Scientist: A methionine sits on a strand of this target, among other hydrophobic side chains and close to an acidic helix. The protein is an ArnR1-like winged helix-turn-helix domain-containing protein from a Thermoprotei archaeon, and the binder is a nanobody, numbered sequentially.

Target sequence: MRMREKHRDVHVAYEILEAIRKRQIATVRQVIKDTGLSSRTVVDYVRWLEEKGWIISQLVGRSKLMMLTDEGEAILEKLAEIITQFRGR

Starting nanobody: DVQLVESGGGLVQAGGSLGLSCAASGTLFSLNIMGWYRQAPGKQREMVATSRYSGSIRYADSAKGRFTISRDNAKNTVYLQMNSLKPEDTAVYYCNYISYSRERGIQQYWGQGTQVTVSS

Structure prediction before any mutation:
Amino acid sequence: MRMREKHRDVHVAYEILEAIRKRQIATVRQVIKDTGLSSRTVVDYVRWLEEKGWIISQLVGRSKLMMLTDEGEAILEKLAEIITQFRGR
Amino acid sequence: DVQLVESGGGLVQAGGSLGLSCAASGTLFSLNIMGWYRQAPGKQREMVATSRYSGSIRYADSAKGRFTISRDNAKNTVYLQMNSLKPEDTAVYYCNYISYSRERGIQQYWGQGTQVTVSS
């Protein structure tokens, strides 16, 4: 069994997915601004979220546009429920 | 291409109700989001409610509890039932259609807008 070399933070994934959903169509720059995460973190997670099939992206000029897939919306709703419960709601 | 035809706006008394509809036609894709946005004079356009073809729904805080979005996927039509209307709901309401396909990528279309005026 191979150990995973990298861990994914559920809260980081949640914040990025929510930032994309809030805009419906978001650029990587907008997500960086909205979340306050480093550009390296956002770019890294976006690649992973695409691999999971939770977002789709399209390069238009120098901007990477993103939107949630149906699967991404479903996962985000589950994450939102869990995270809201842990925050005392 | 996609055409959006909005209807249902008008003048209504505060506390009243209005229903909006928007029919989409043209080249439509199953991964799509339809929704309602509004723009009051001198303000930025803001989301009111959105509905995915798959059924997921989202509301702005200002709309929760008063407005209801629904859609008829067979007719490619989205509806907004607005109840308990307030003067601050006065705006031009725009239908929005966002889709994705491998052939065309991400596409976004807007209707021409329908005026909603709520008198005190």

How do they meet?

Colleague: All structures and outcomes here are computational predictions, and none has been measured experimentally. That methionine is the target's Met67, contacted by the nanobody's Ile33 in CDR1 and Ile98 and Ile106 in CDR3. CDR2 faces the target's Asp70, Glu73 and Glu77, and also reaches its Arg21.

Scientist: How does Arg52Leu, in CDR2, change affinity?

Colleague: It probably lowers it sharply. Arg52 forms salt bridges with the target's Asp70 and Glu73 and hydrogen-bonds to the Leu68 backbone. A leucine side chain can do neither, which may be why no reliable binding arrangement emerges. The starting design remains the current lead.

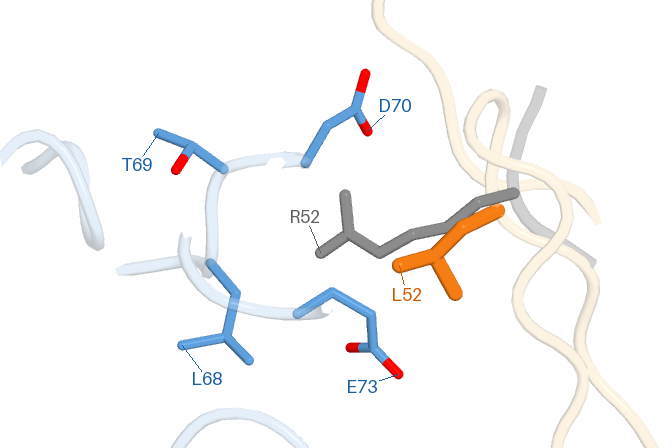
Arg52Leu beside the target's Leu68, Thr69, Asp70 and Glu73, with the old side chain gray, the new one orange and target residues blue. In every panel, a dashed line is a polar contact in that particular model; the text goes by what most predictions agree on, which may be fewer bonds.

Scientist: Is binding gained or reduced with Arg104Met, in CDR3?

Colleague: Neither; it's predicted to be about unchanged. Both side chains only graze the target's Gln58, so the charge seems to matter little here. Arg104 stays.

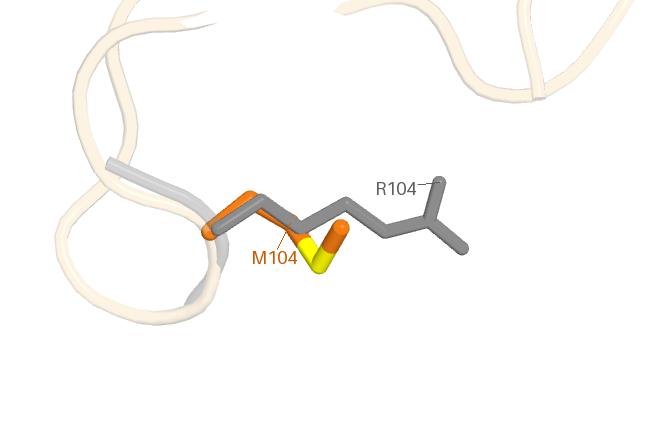
Arg104Met, with no target residue near enough to draw.

Scientist: After Ser56Asp/Gly105Glu, how well does this nanobody bind?

Colleague: Probably far less well, so both are discarded. Ser56 in CDR2 hydrogen-bonds to the target's Glu73 and Glu77, while Gly105 in CDR3 brushes its Gln58. The candidate cannot be placed with confidence. Aspartate could repel those glutamates, but the two substitutions' effects can't be separated.

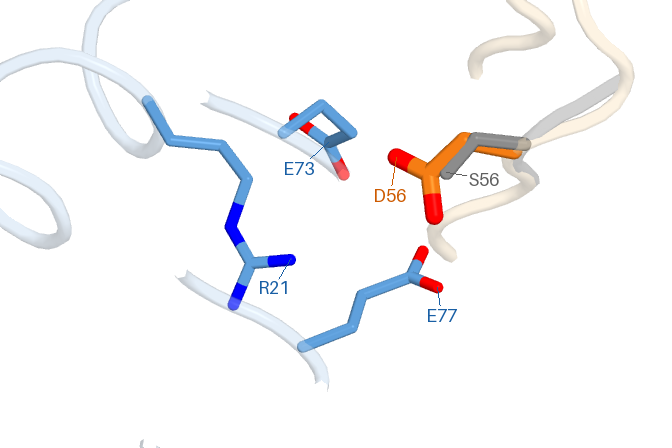
Ser56Asp near the target's Arg21, Glu73 and Glu77.

Scientist: Does Ile106Gln sacrifice binding strength?

Colleague: Yes, a great deal in the prediction. Ile106 nestles against the target's Ile25, Ile56, Leu65 and Met67, with a backbone hydrogen bond to its Gln58. With glutamine, the nanobody sits differently and this residue merely skims the target's Arg23, Gln24 and Ile25. A polar amide presumably fits that hydrophobic patch poorly, and we keep isoleucine.

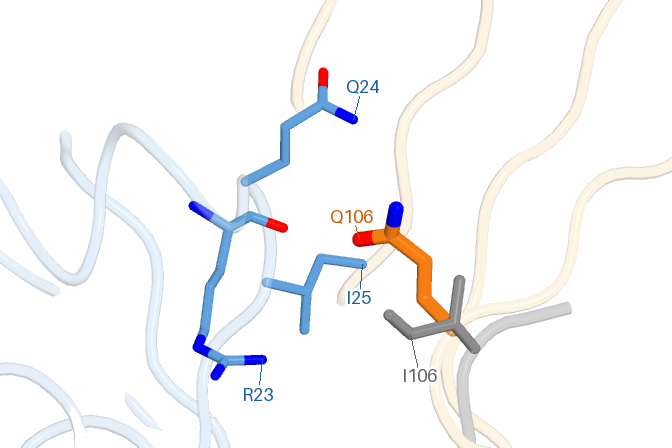
Ile106Gln with the target's Arg23, Gln24 and Ile25.

Scientist: What does Arg52Ser/Tyr100Arg do to affinity?

Colleague: It probably lowers it greatly, and the candidate is dropped. No dependable pose replaces Arg52's salt bridges or the packing of CDR3's Tyr100 on the target's Ile56. Losing Arg52 could suffice, judging by the leucine candidate, though a charge beside Ile56 may also hurt.

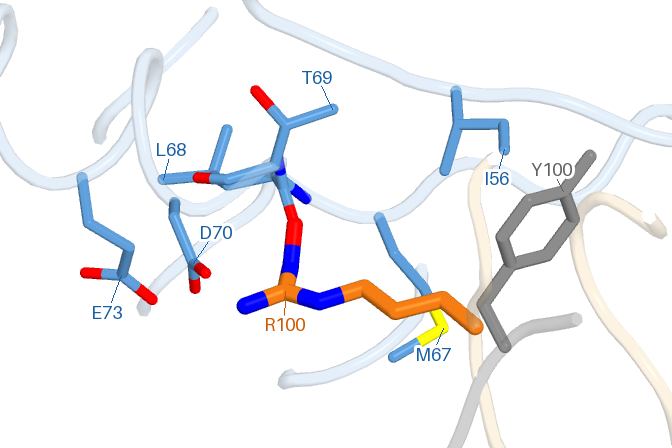
Tyr100Arg with the target's Ile56, Met67, Leu68, Thr69, Asp70 and Glu73.

Scientist: Is binding gained or reduced with Tyr100Ser?

Colleague: Reduced, the model predicts. Where the ring rests on the target's Ile56, serine hardly reaches Ile56 or Met67, and the nanobody's Ile106 also loses its packing on Ile56. Serine is probably too small to cover this surface, so Tyr100 remains.

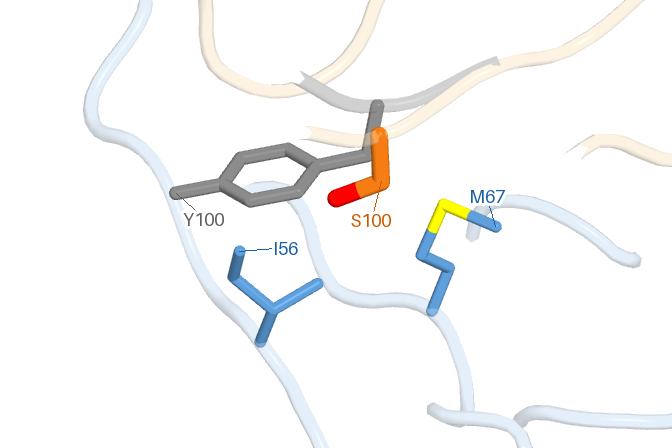
Tyr100Ser beside the target's Ile56 and Met67.

Scientist: How well does it bind after Ile106Val?

Colleague: Probably much less well. Valine is hydrophobic and just one carbon smaller, yet the model finds no convincing pose. Together with the glutamine result, this suggests the target's patch of Ile25, Ile56, Leu65 and Met67 needs reach and shape as well as nonpolar character. The current lead stands.

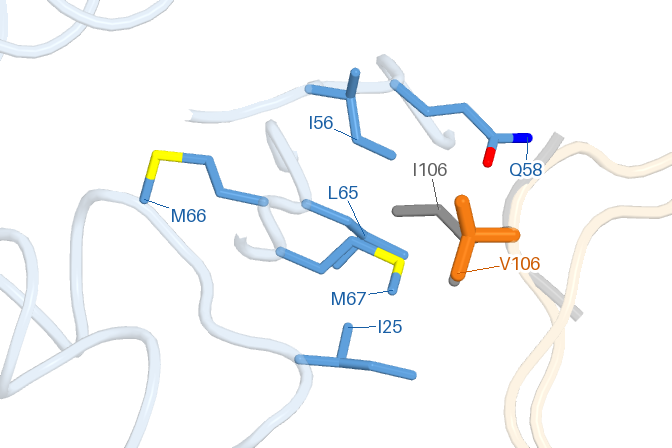
Ile106Val among the target's Ile25, Ile56, Gln58, Leu65, Met66 and Met67.

Scientist: Does Tyr100Trp sacrifice strength?

Colleague: No, predicted strength is roughly preserved. Tryptophan keeps the packing on the target's Ile56 and extends to Met67, while the nanobody's Ile106 slips off Ile56. Either large ring apparently supplies the cover that serine lacks. Without a clear gain, tyrosine stays.

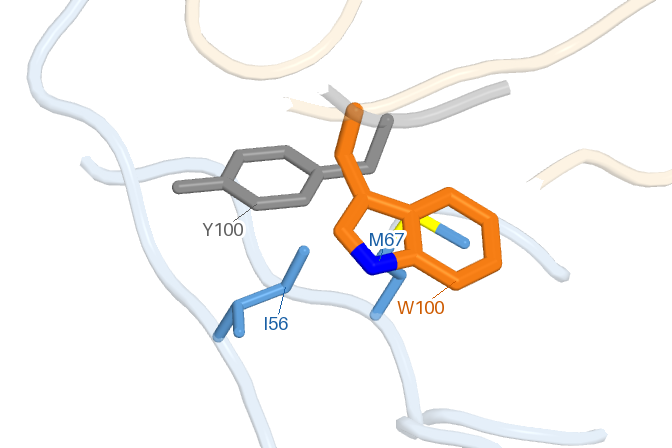
Tyr100Trp beside the target's Ile56 and Met67.

Scientist: How does Ile33Pro/Gly105Ala change affinity?

Colleague: It probably lowers it severely, so neither is kept. Ile33 leans on the target's Met67 and Gly105 grazes its Gln58, but the candidate has no trustworthy pose. Proline restricts the backbone and removes an amide hydrogen, while alanine is less flexible than glycine. Either could disturb its loop.

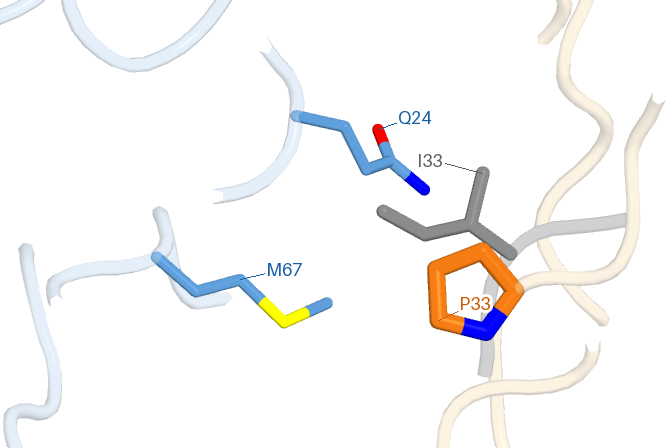
Ile33Pro near the target's Gln24 and Met67.

Scientist: Is binding gained or reduced with Arg52Lys?

Colleague: Predicted binding is reduced, though less drastically than with leucine. Lysine keeps the salt bridges to the target's Asp70 and Glu73, but loses the Leu68 backbone hydrogen bond and the packing on Leu68 and Glu73. The nanobody's Ser54 also loses its bond to Asp70, and its Gln108 leaves the target's Ile25. Charge seems to do only part of the job, with arginine's broad guanidinium group doing the rest. Arg52 is retained.

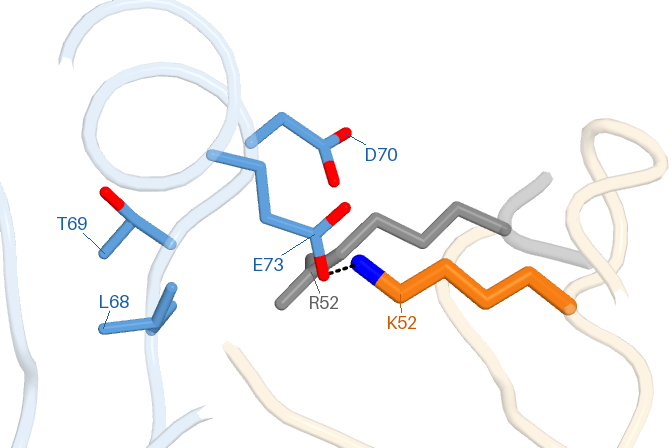
Arg52Lys beside the target's Leu68, Thr69, Asp70 and Glu73.

Scientist: After Arg58Gln, in the nanobody's CDR2, how well does it bind?

Colleague: Probably better than before. Arg58 lies against the target's Arg21, putting positive charges together, whereas neutral glutamine hydrogen-bonds to the Arg21 backbone. The nanobody's Leu31, Thr50 and Arg52 also gain contacts, with the target's Met67, Gln24 and Thr69 backbone respectively. Relieving the repulsion plausibly lets the surfaces settle together. This becomes the current lead.

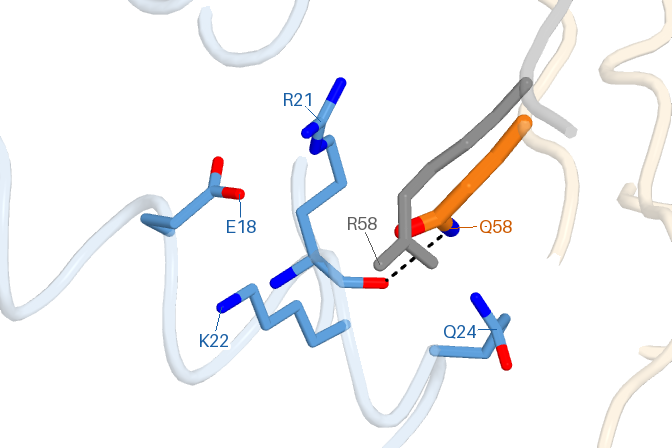
The nanobody's Arg58Gln near the target's Glu18, Arg21, Lys22 and Gln24.

Scientist: Does adding Tyr53Arg/Ser99Gly sacrifice strength?

Colleague: No, predicted strength improves, and both join Arg58Gln in the current lead. The contacts don't explain it. Position 53 in CDR2 has no consistent target contact either way, and position 99 in CDR3 only gives up a faint touch on the target's Met67. Extra positive charge near the acidic region or a freer loop might help, but neither substitution can be credited alone.

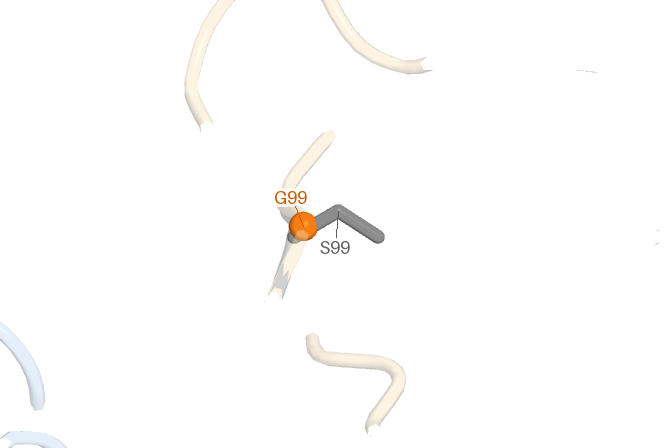
Ser99Gly, with no target residue within drawing range.

Scientist: How does Ser56Ala change affinity?

Colleague: It probably leaves it about unchanged. In the current lead, Ser56 hydrogen-bonds to and packs against the target's Glu73, and alanine keeps only the packing. The hydroxyl therefore looks dispensable, though with nothing gained, serine stays.

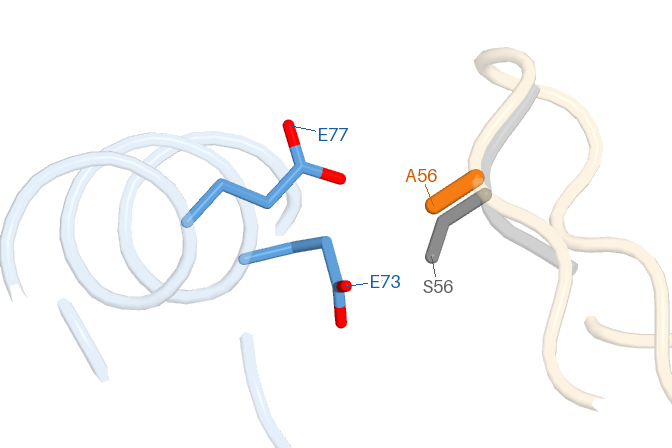
Ser56Ala near the target's Glu73 and Glu77.

Scientist: Is binding gained or reduced with Leu28Ile/Asn32Ser, in CDR1?

Colleague: Neither, as modelled, so the pair isn't adopted. These positions make no lasting target contact before or after. The nanobody's Leu31 picks up packing on the target's Thr69, while its Gln58 loses the bond to the target's Arg21 backbone. Those shifts may cancel, or both may be minor.

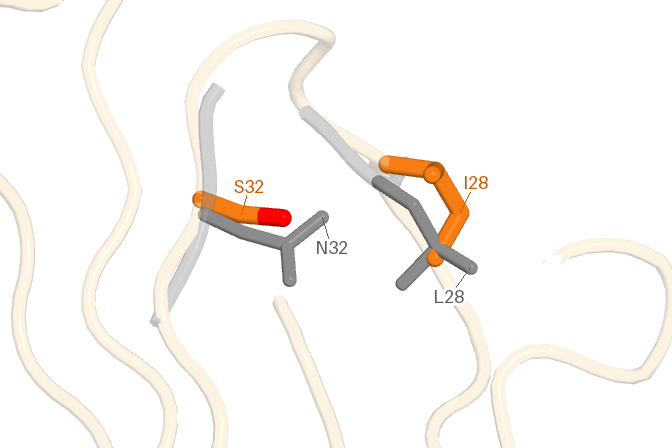
Leu28Ile/Asn32Ser, with no target residue close enough to show.

Scientist: And how well does it bind after Leu28Ile alone?

Colleague: Probably about as well as the current lead, which stays. One hydrophobic isomer replaces another, and neither engages the target steadily.

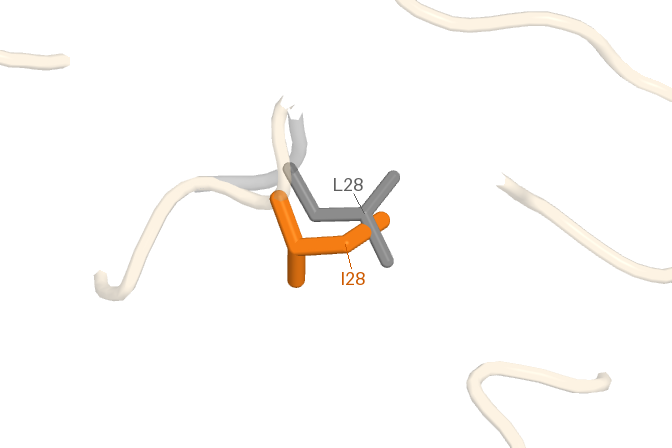
Leu28Ile, with no target residue in drawing range.

Scientist: Does Phe29Ser sacrifice strength?

Colleague: No, it's expected to be about preserved. The chemical change is large, but neither residue at this CDR1 position holds a contact with the target. Phe29 remains.

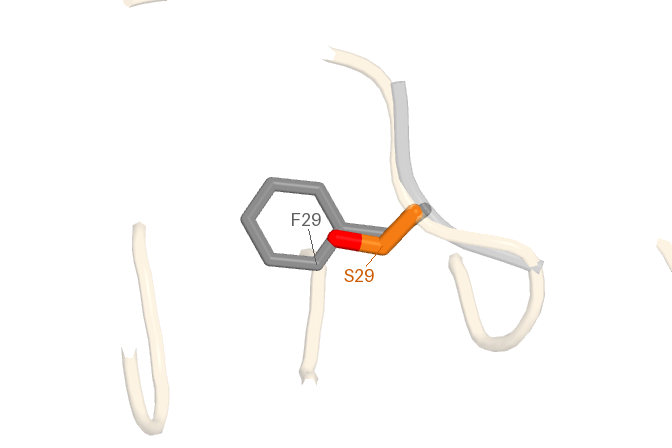
Phe29Ser, with no target residue near enough to appear.

Scientist: How does Gly105Ser change affinity?

Colleague: It probably lowers it, so glycine stays. Both residues only brush the target's Gln58, but contacts shift elsewhere. The nanobody's own Gln58 trades its bond to the target's Arg21 backbone for one to Gln24. Its Ile98 loses packing on that Gln24, and its Tyr100 gains the target's Met67. Glycine may allow a backbone shape that positions neighboring Ile106. That would also fit the candidates with glutamate or alanine here, although each carries another substitution.

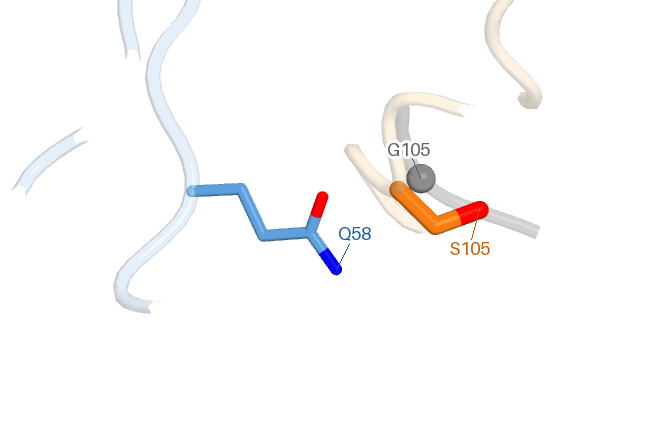
Gly105Ser beside the target's Gln58.

Scientist: Which design comes out best overall?

Colleague: The one carrying Tyr53Arg/Arg58Gln/Ser99Gly. It is predicted to bind far better than the start, with a confidently modelled interface.

Final nanobody: DVQLVESGGGLVQAGGSLGLSCAASGTLFSLNIMGWYRQAPGKQREMVATSRRSGSIQYADSAKGRFTISRDNAKNTVYLQMNSLKPEDTAVYYCNYIGYSRERGIQQYWGQGTQVTVSS

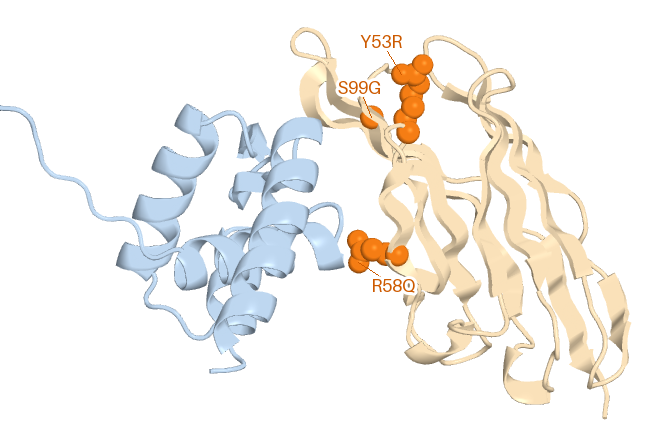
The final complex, with the target pale blue, the nanobody pale orange and side chains that differ from the start as orange spheres.

Scientist: So what does this target want from a binder?

Colleague: The predictions favor arginine at nanobody position 52, pairing with the target's Asp70 and Glu73 and bonding to its Leu68 backbone. They favor isoleucine at 106 against the target's Ile25, Ile56, Leu65 and Met67, with glycine just before it and a large aromatic at 100 over Ile56. The nanobody's Leu31, Ile33 and Ile98 complete the cover of Met67, while its Ser54 bonds to the target's Asp70 and its framework Tyr37 to the target's Gln24.

Opposite the target's Arg21, they prefer neutral glutamine to arginine at nanobody position 58. Arg53 and Gly99 are favored as a pair, and position 56 accepts serine or alanine. The substitutions tried at 28, 29, 32 and 104 make little predicted difference.

They argue against replacing Arg52 even with lysine, shortening Ile106 or making it polar, shrinking Tyr100 to serine, and adding a side chain at 105. Aspartate at 56 and proline at 33 also look risky, though that evidence comes only from paired substitutions.